# Side-chain edits at the interface between a nanobody and a SKP1-like protein

The nanobody covered a largely helical surface of a eukaryotic SKP1-like protein, where hydrophobic side chains lay among polar and charged ones, with loops on either side. All structures and effects on binding described here came from computational prediction, not laboratory experiment.

Target sequence: MSSFAAESKTEGIKLISHEGESFSVPIEVAKMSALVSTMLSGDEEEDQDKEIPLPNVKAPILAKVIEFCKHHVTDPMTPFEKPLKDADLTKLIQEFYATFIMSTDNDTLYHLTLAANYLDISPLLDLCSARIASFIKDKTVEQIRENLNIVCDFTPEEEAQVREENKWADDL

Starting nanobody sequence: EVQLQASGGGLVQAGGSLRLSCAASRSIKNILFTGWYRQAPGKQRELVASIGSQDILVYPDSVKGRFAISRDNAENTVYLQMNSLKPEDTAVYYCNTFDLLRGEFWGQGTQVTVSS

Here is the predicted structure of the unmutated complex.
């Protein structure tokens, strides 16, 4: 009854991406999202093995969100000082987080920012925001536009998807 | 559709202070960042202050310690407090907002003139 053949019991929560792909995660990992925590009603015994649909998050982005959250539950990210002291994030936070976000291309960074906002994962939103802020420091307007255009240069399909993914936010 | 209204400019003596306001015509719920920029005659428009998501602040060295940006979400307004003003701060000041969904918006400029 407690064999590894019953994987859903040992992993807890299934997060379902836009495409319908299922990601099994421990409940403490899932609860890093305030949105998911609300959907679980707060009773861990009742909410184990629950399937949580996340129709606004594509599978590749959800995989990265989960990677972040799994690490964070064991080694919480160092909070950023305000104002941001250095454009080199490796000087400000643990190497895992700096590498995680600095290796991310601008399209993925944008979608991670949307996902962190949607799922209400404050430390991930902080990390994404700090990365974007690092583009701005000591740049000309033209350089900022180049970086921001890359982050926000959507195809018509991506624009439609972003609008659709954020319709729910207008109801809050 | 979002309109930004910059105000608060004027003439001030060196060492004085001004507070600029950038009011949005609508709620700006999905702001990636809001910033103040300035442009002196014959120069490129340069960043003066930025406030991002989660209140992460960015200042160039030229205004560090003298200028402070803040946000009042209830009023849809971003402020720039400018202290210890110098003649080289003389410029037209513009506000800008980068919205996660709608992209970039610029306000009209407000003139700041610092006399010696």
């Amino acid at each position: 009854m407690s064999s590894f053949a019953a994987e859903s019991k040992t992993e807890g929560i299934k997060l379902i991406s836009h495409e319908g792909e299922s990601f099994s995660v421990p409940i403490e990992v899932a609860k890093m999202s305030a949105l998911v925590s609300t959907m679980l009603s707060g009773d861990e015994e009742e909410d184990q093995d629950k399937e949580i649909p996340l129709p606004n998050v594509k599978a590749p982005i959800l995989a990265k969100v989960i990677e972040f959250c799994k690490h964070h539950v064991t080694d919480p990210m160092t909070p950023f000082e305000k104002p941001l002291k250095d454009a080199d994030l490796t000087k400000l936070i643990q190497e895992f987080y700096a590498t995680f976000i600095m290796s991310t291309d601008n399209d993925t960074l944008y979608h991670l920012t949307l996902a962190a906002n949607y799922l209400d994962i404050s430390p991930l939103l902080d990390l994404c925001s700090a990365r974007i802020a690092s583009f701005i420091k000591d740049k000309t307007v033209e350089q900022i536009r180049e970086n921001l255009n890359i982050v926000c240069d959507f195809t018509p399909e991506e624009e439609a998807q972003v609008r659709e993914e954020n319709k729910w936010a207008d109801d809050l | 559709e979002v309109q930004l209204q910059a105000s608060g400019g004027g003439l001030v003596q060196a060492g004085g202070s001004l507070r600029l306001s950038c009011a949005a015509s609508r709620s700006i719920k999905n702001i990636l960042f809001t910033g103040w920029y300035r442009q002196a005659p014959g120069k490129q428009r340069e960043l003066v202050a930025s406030i991002g998501s989660q209140d992460i602040l960015v200042y160039p060295d030229s205004v560090k310690g003298r200028f402070a940006i803040s946000r009042d979400n209830a009023e849809n307004t971003v402020y720039l407090q400018m202290n210890s003003l110098k003649p080289e701060d003389t410029a037209v000041y513009y506000c800008n907002t980068f919205d996660l969904l709608r992209g970039e918006f610029w306000g009209q400029g407000t003139q700041v003139t610092v006399s010696s």

Residues were numbered sequentially along each chain, without an antibody numbering scheme. Each variant was made from, and compared with, the best design so far, called the incumbent.

## CDR2 between a target loop and helix

The edit D55Y replaced a CDR2 aspartate that only grazed the target's Lys82. With it, the binder was predicted to bind less tightly. The tyrosine packed against Lys82, but the pose shifted and the binder's Phe33 and Leu100 lost their packing with target Leu148 and Tyr110. Added packing apparently did not compensate for removing a negative charge near the lysine.

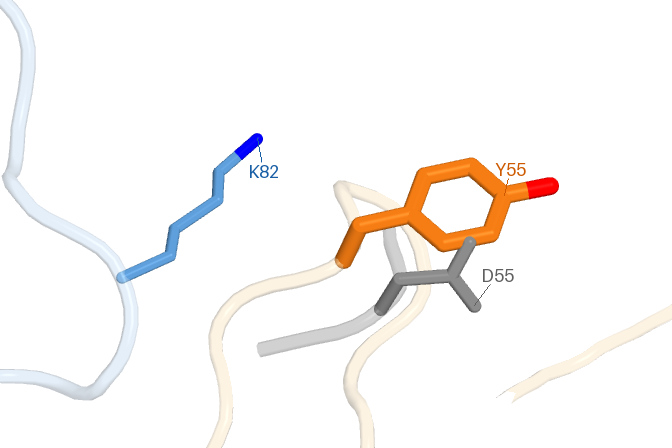
D55Y beside target Lys82, with the old side chain in gray, the new one in orange and the target in blue. Dashes in these pictures mark polar contacts in a single prediction; the text counts only contacts that most of the models share.

Q54D altered a glutamine that lay against target Leu125 and Asp126 and made a backbone hydrogen bond to Lys82. With this edit introduced, the predicted affinity fell sharply. No reliable pose emerged, although repulsion between the new carboxylate and Asp126 was a plausible cause.

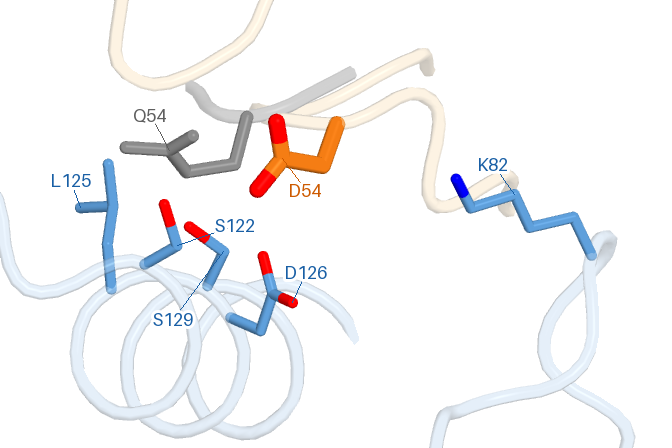
Q54D with target Lys82, Ser122, Leu125, Asp126 and Ser129.

D55E lengthened the acidic side chain that brushed target Lys82. My guess from the prediction was that it left binding essentially unchanged, and the starting design remained the incumbent. The glutamate touched Lys82 just as lightly, suggesting that charge mattered more here than length.

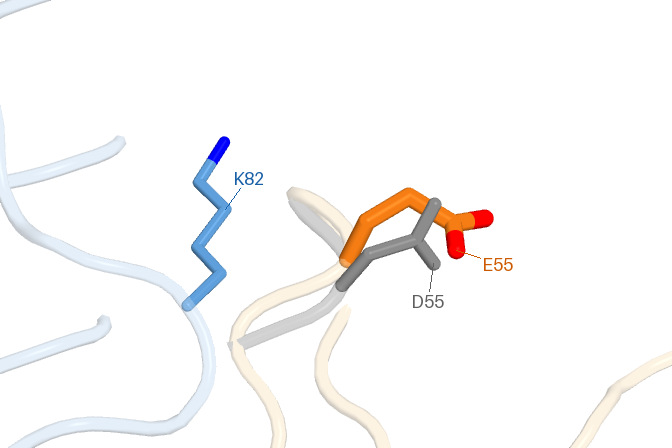
D55E beside target Lys82.

I56K replaced an isoleucine resting on Ser129 and Ala130 of the target helix. Carrying it, the binder was predicted to bind far worse than the incumbent. The variant could not be placed with confidence, perhaps because the original pose would have buried a charge against the helix.

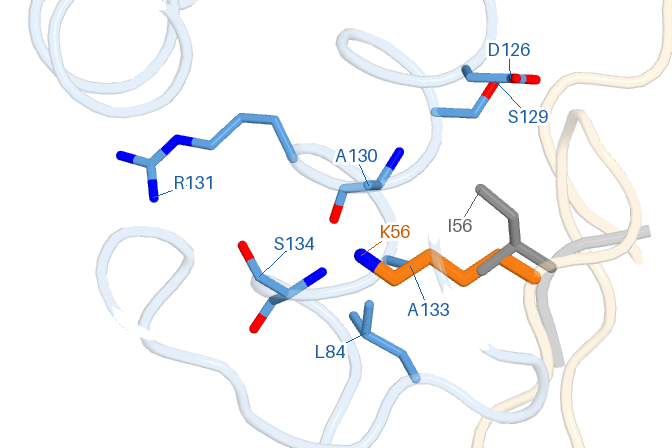
I56K laid onto the earlier pose, with target residues including Leu84, Ser129, Ala130 and Ala133.

Q54T shortened the glutamine that met target Lys82, Leu125 and Asp126. With this edit, the modelled binder appeared to bind more tightly, and it became the incumbent. The threonine kept the packing on Leu125 and Asp126 and traded the Lys82 hydrogen bond for one to Asp126. In the shifted pose, binder Ile56 reached target Phe80 and Leu84, and binder Asn30 bonded to target Asn117. A compact hydrogen-bond donor probably let CDR2 settle more closely.

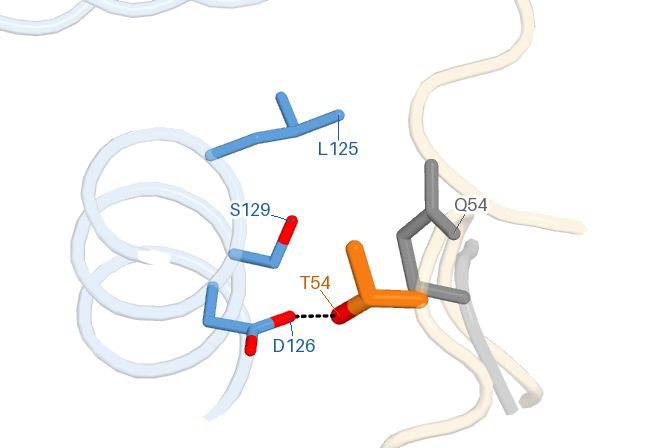
Q54T with target Leu125, Asp126 and Ser129.

## The periphery and the loop around target Lys82

K29R and E104D were made together. In CDR1, Lys29 had no lasting target contact, while Glu104 in CDR3 skimmed target Cys152 and Asp153. With both introduced, the computed affinity fell steeply. Arg29 grazed target Asp171 and Asp104 formed a salt bridge with target Arg145, but the binder moved, losing the packing of Ile56 on target Phe80 and of Leu100 on target Tyr110. These losses may have outweighed the salt bridge, though neither edit could be blamed alone.

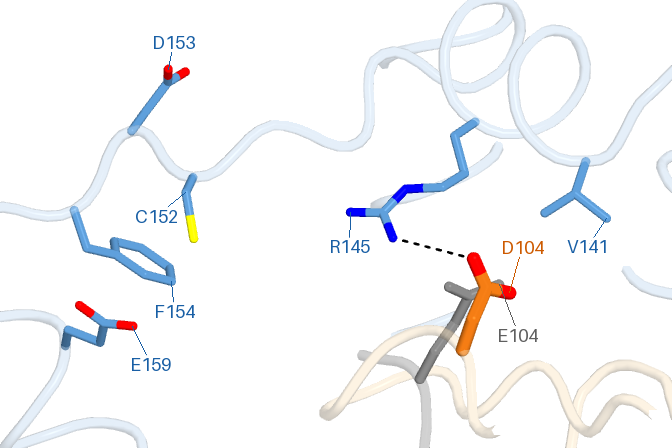
E104D with target residues including Arg145, Cys152 and Asp153.

L57Y enlarged a CDR2 leucine that leaned on target Lys82 and made backbone-to-backbone hydrogen bonds with Lys82 and Leu84. My reading of the prediction was that it weakened binding. The tyrosine packed on Lys82 and Pro83 but kept only the Leu84 bond, and binder Asn30 lost its bond to target Asn117. The ring may have been too bulky to fit without displacing the binder.

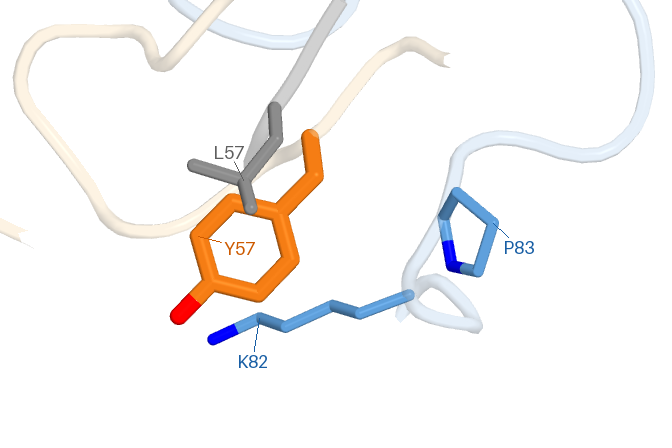
L57Y with target Lys82 and Pro83.

R26D reversed the charge of a CDR1 arginine that had no persistent partner on the target. Carrying it, the binder was expected to bind much like the incumbent, which was retained. The aspartate found no partner either, which probably explained the tolerance despite a shift in pose.

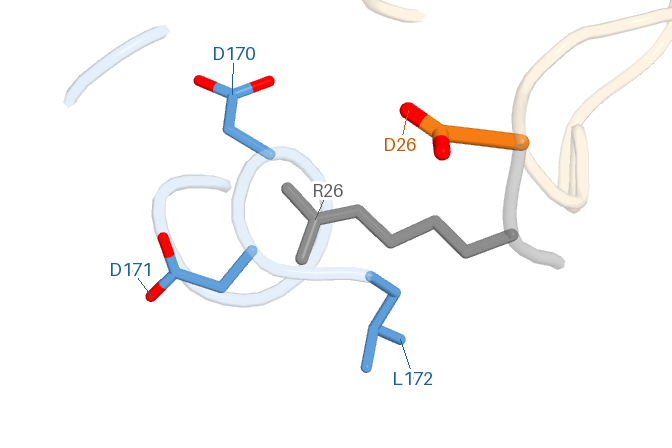
R26D with target Asp170, Asp171 and Leu172.

R102K changed a CDR3 arginine that also lacked a stable contact. With this edit, the binder was predicted to bind about as tightly, and the incumbent stood. The lysine formed a salt bridge with target Asp170, while binder Trp106 left target Phe154. The two changes may have offset each other.

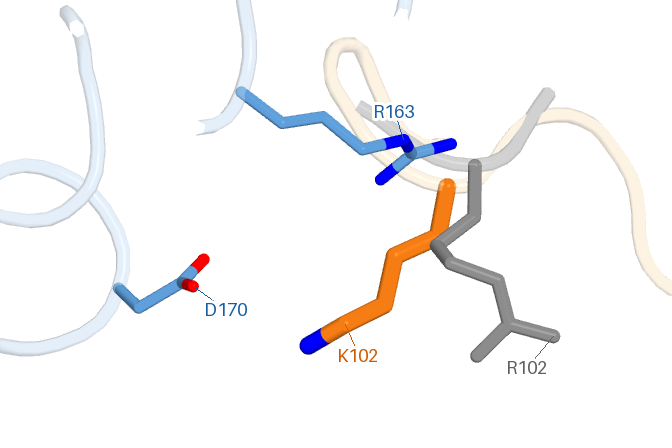
R102K with target Arg163 and Asp170, the old binder laid onto the new pose.

D55S removed the carboxylate at the edge of target Lys82. With it introduced, the predicted affinity dropped heavily. The serine still grazed Lys82, but the pose moved and binder Ser53 lost its hydrogen bond to target Ser129. Since both uncharged replacements fared badly and glutamate did not, attraction to the lysine probably mattered more than the light contact suggested.

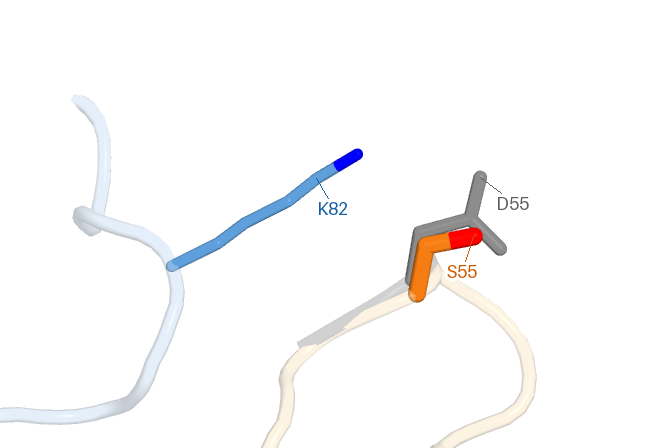
D55S beside target Lys82.

## CDR1 and CDR3 around target Leu114

L100Y replaced a CDR3 leucine that packed against target Tyr110, Thr113 and Leu114 and made a backbone hydrogen bond to Tyr110. I judged from the model that binding was about unchanged, and the edit was not kept. The tyrosine stayed on Tyr110 and hydrogen-bonded to target Asp107 but gave up the leucine's other contacts, apparently an even exchange.

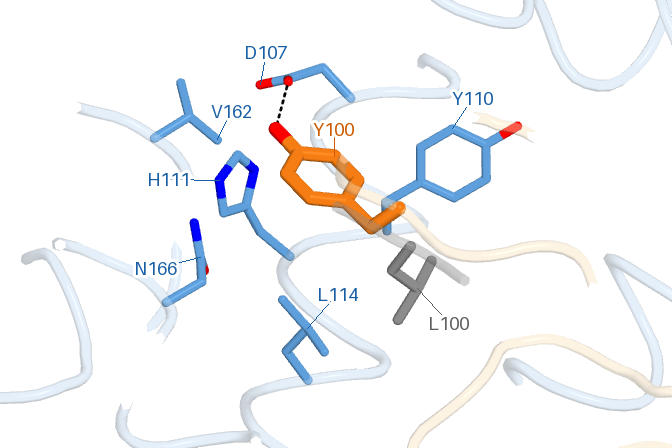
L100Y with target residues including Asp107, Tyr110 and Leu114, the old binder laid onto the new pose.

N30Y and L101I together replaced the CDR1 asparagine bonded to target Asn117 and a CDR3 leucine lying on target Leu114. Carrying both, the binder was predicted to bind better than the incumbent and succeeded it. Tyr30 took over the packing on Leu114 and hydrogen-bonded to target Glu165, while Ile101 met target Phe154 and Val162. Binder Glu104 also gained a salt bridge with target Arg145. Wider hydrophobic coverage was a likely reason, but the edits' contributions could not be separated.

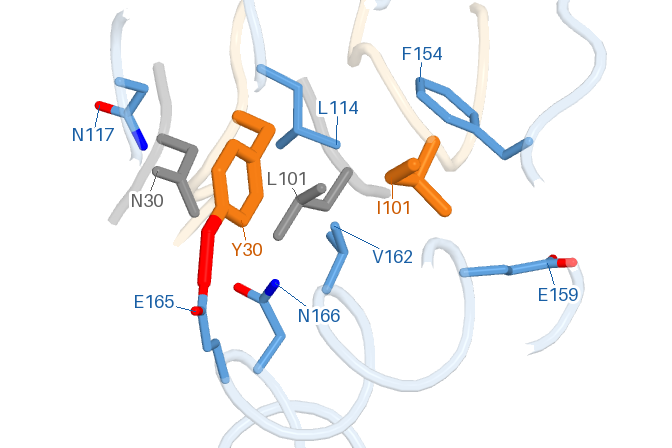
N30Y and L101I with target residues including Leu114, Asn117, Phe154, Val162 and Glu165.

## The CDR2 contact face and the edge of CDR1

T54I removed the hydroxyl from a threonine that sat against target Leu125, Asp126 and Ser129 and hydrogen-bonded to Asp126. With this edit, the modelled binder appeared to bind far less tightly. The isoleucine kept that packing and made a backbone hydrogen bond to target Lys82, but the Asp126 bond vanished and binder Ile56 lost target Phe80 and Leu84. This supported a preference for a small polar donor beside the aspartate.

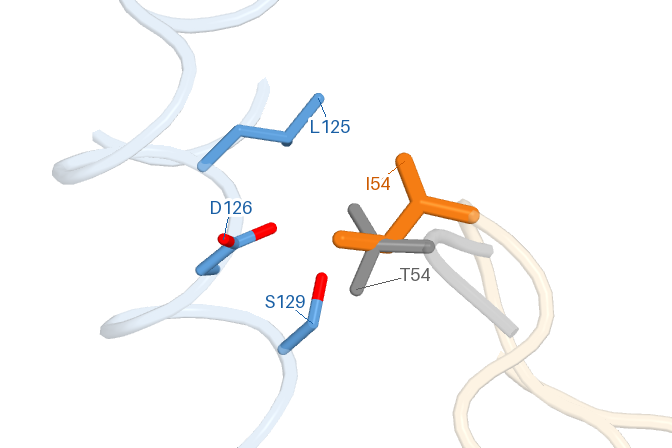
T54I with target Leu125, Asp126 and Ser129.

R26Q neutralized the CDR1 arginine, which by then brushed target Asp170. With it introduced, the computed affinity held roughly steady, and the incumbent stayed. The glutamine made no lasting contact, so, as with R26D, the position seemed to contribute little.

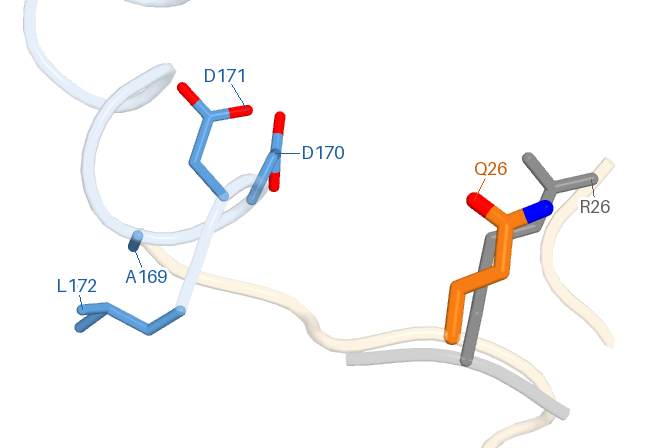
R26Q with target Ala169, Asp170, Asp171 and Leu172.

I56T put a smaller, polar residue in place of the isoleucine nestled among target Phe80, Leu84, Ser129 and Ala130. I took the prediction to mean that it greatly weakened binding. The threonine only skimmed Ser129, Ala130 and Ala133 and no longer reached Phe80 or Leu84. Together with I56K, this implied that the site needed nonpolar bulk between loop and helix.

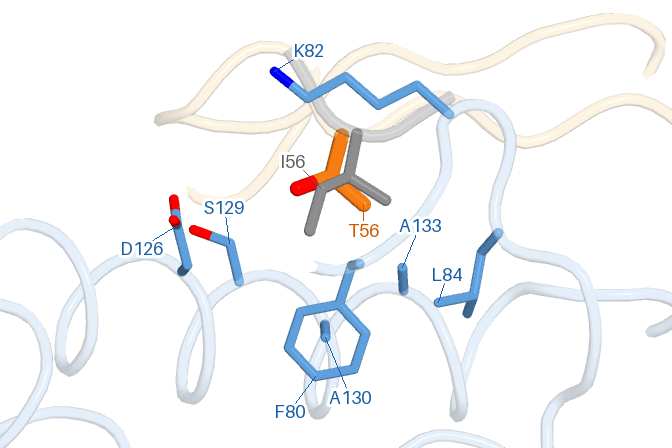
I56T with target residues including Phe80, Leu84, Ser129, Ala130 and Ala133.

L57T shrank the leucine that lay on target Lys82 and paired with the backbone of Lys82 and Leu84. Carrying it, the binder was predicted to bind better than the incumbent and took its place. The threonine packed on target Pro83 and kept only the Leu84 bond. Tyrosine had made those contacts too, so they did not explain the gain. A small, β-branched residue may simply have suited the extended backbone.

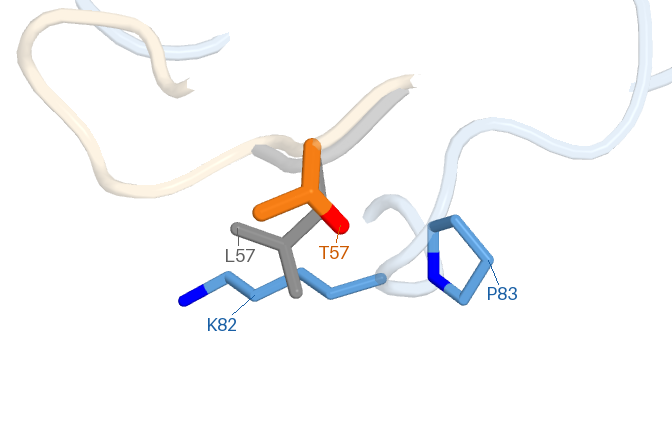
L57T with target Lys82 and Pro83.

S53H replaced a CDR2 serine hydrogen-bonded to target Ser129. With this edit, the binder was expected to bind about as tightly, so it was not carried forward. The histidine bonded to target Asn117 and rested on Leu125, apparently replacing one interaction with others of similar worth.

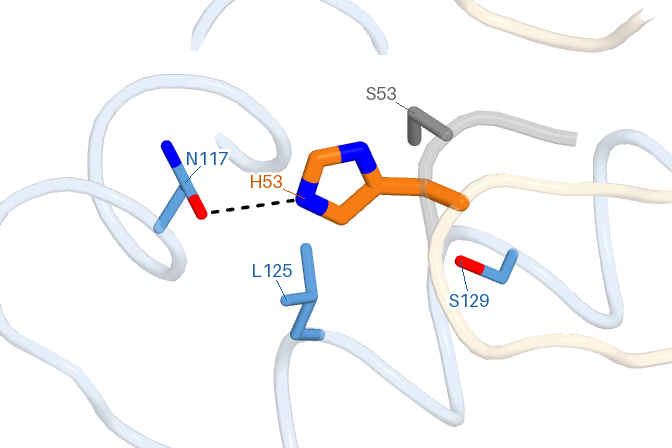
S53H with target Asn117, Leu125 and Ser129.

## The interface as a whole

The best design carried N30Y, Q54T, L57T and L101I. It was predicted to bind far better than the starting nanobody, and its interface was modelled with confidence.

Final sequence: EVQLQASGGGLVQAGGSLRLSCAASRSIKYILFTGWYRQAPGKQRELVASIGSTDITVYPDSVKGRFAISRDNAENTVYLQMNSLKPEDTAVYYCNTFDLIRGEFWGQGTQVTVSS

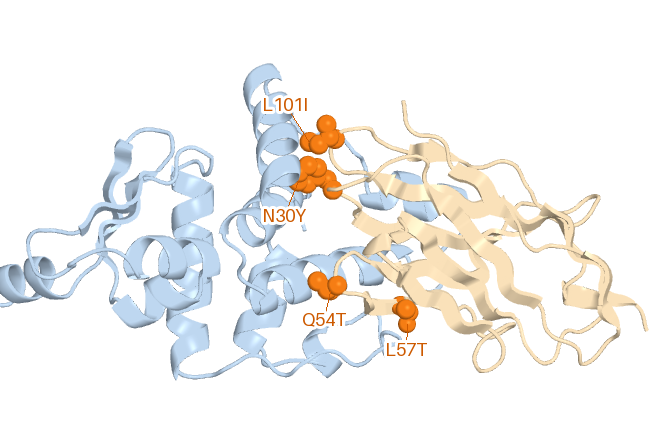
The final complex, with the target in pale blue, the binder in pale orange and the side chains that differ from the start as orange spheres.

The predictions favored a closely fitted CDR2: a small hydrogen-bond donor at position 54 facing target Asp126, an acid at 55 near target Lys82, and a hydrophobic side chain at 56 large enough to reach target Phe80 and Leu84. At 57 they favored a compact threonine, its backbone paired with target Leu84.

Elsewhere, they favored Tyr30 and Ile101 as a pair, covering target Leu114 and Phe154. The binder's Leu32, Phe33, Tyr37 and Phe98 supplied further hydrophobic contact but were never varied. Positions 26, 53, 100 and 102 tolerated the edits tried, and a new salt bridge or hydrogen bond did not by itself ensure a predicted gain. The changes to avoid, according to the predictions, were aspartate or isoleucine at 54, loss of the charge at 55, a polar or charged residue at 56, a bulky ring at 57, and K29R combined with E104D.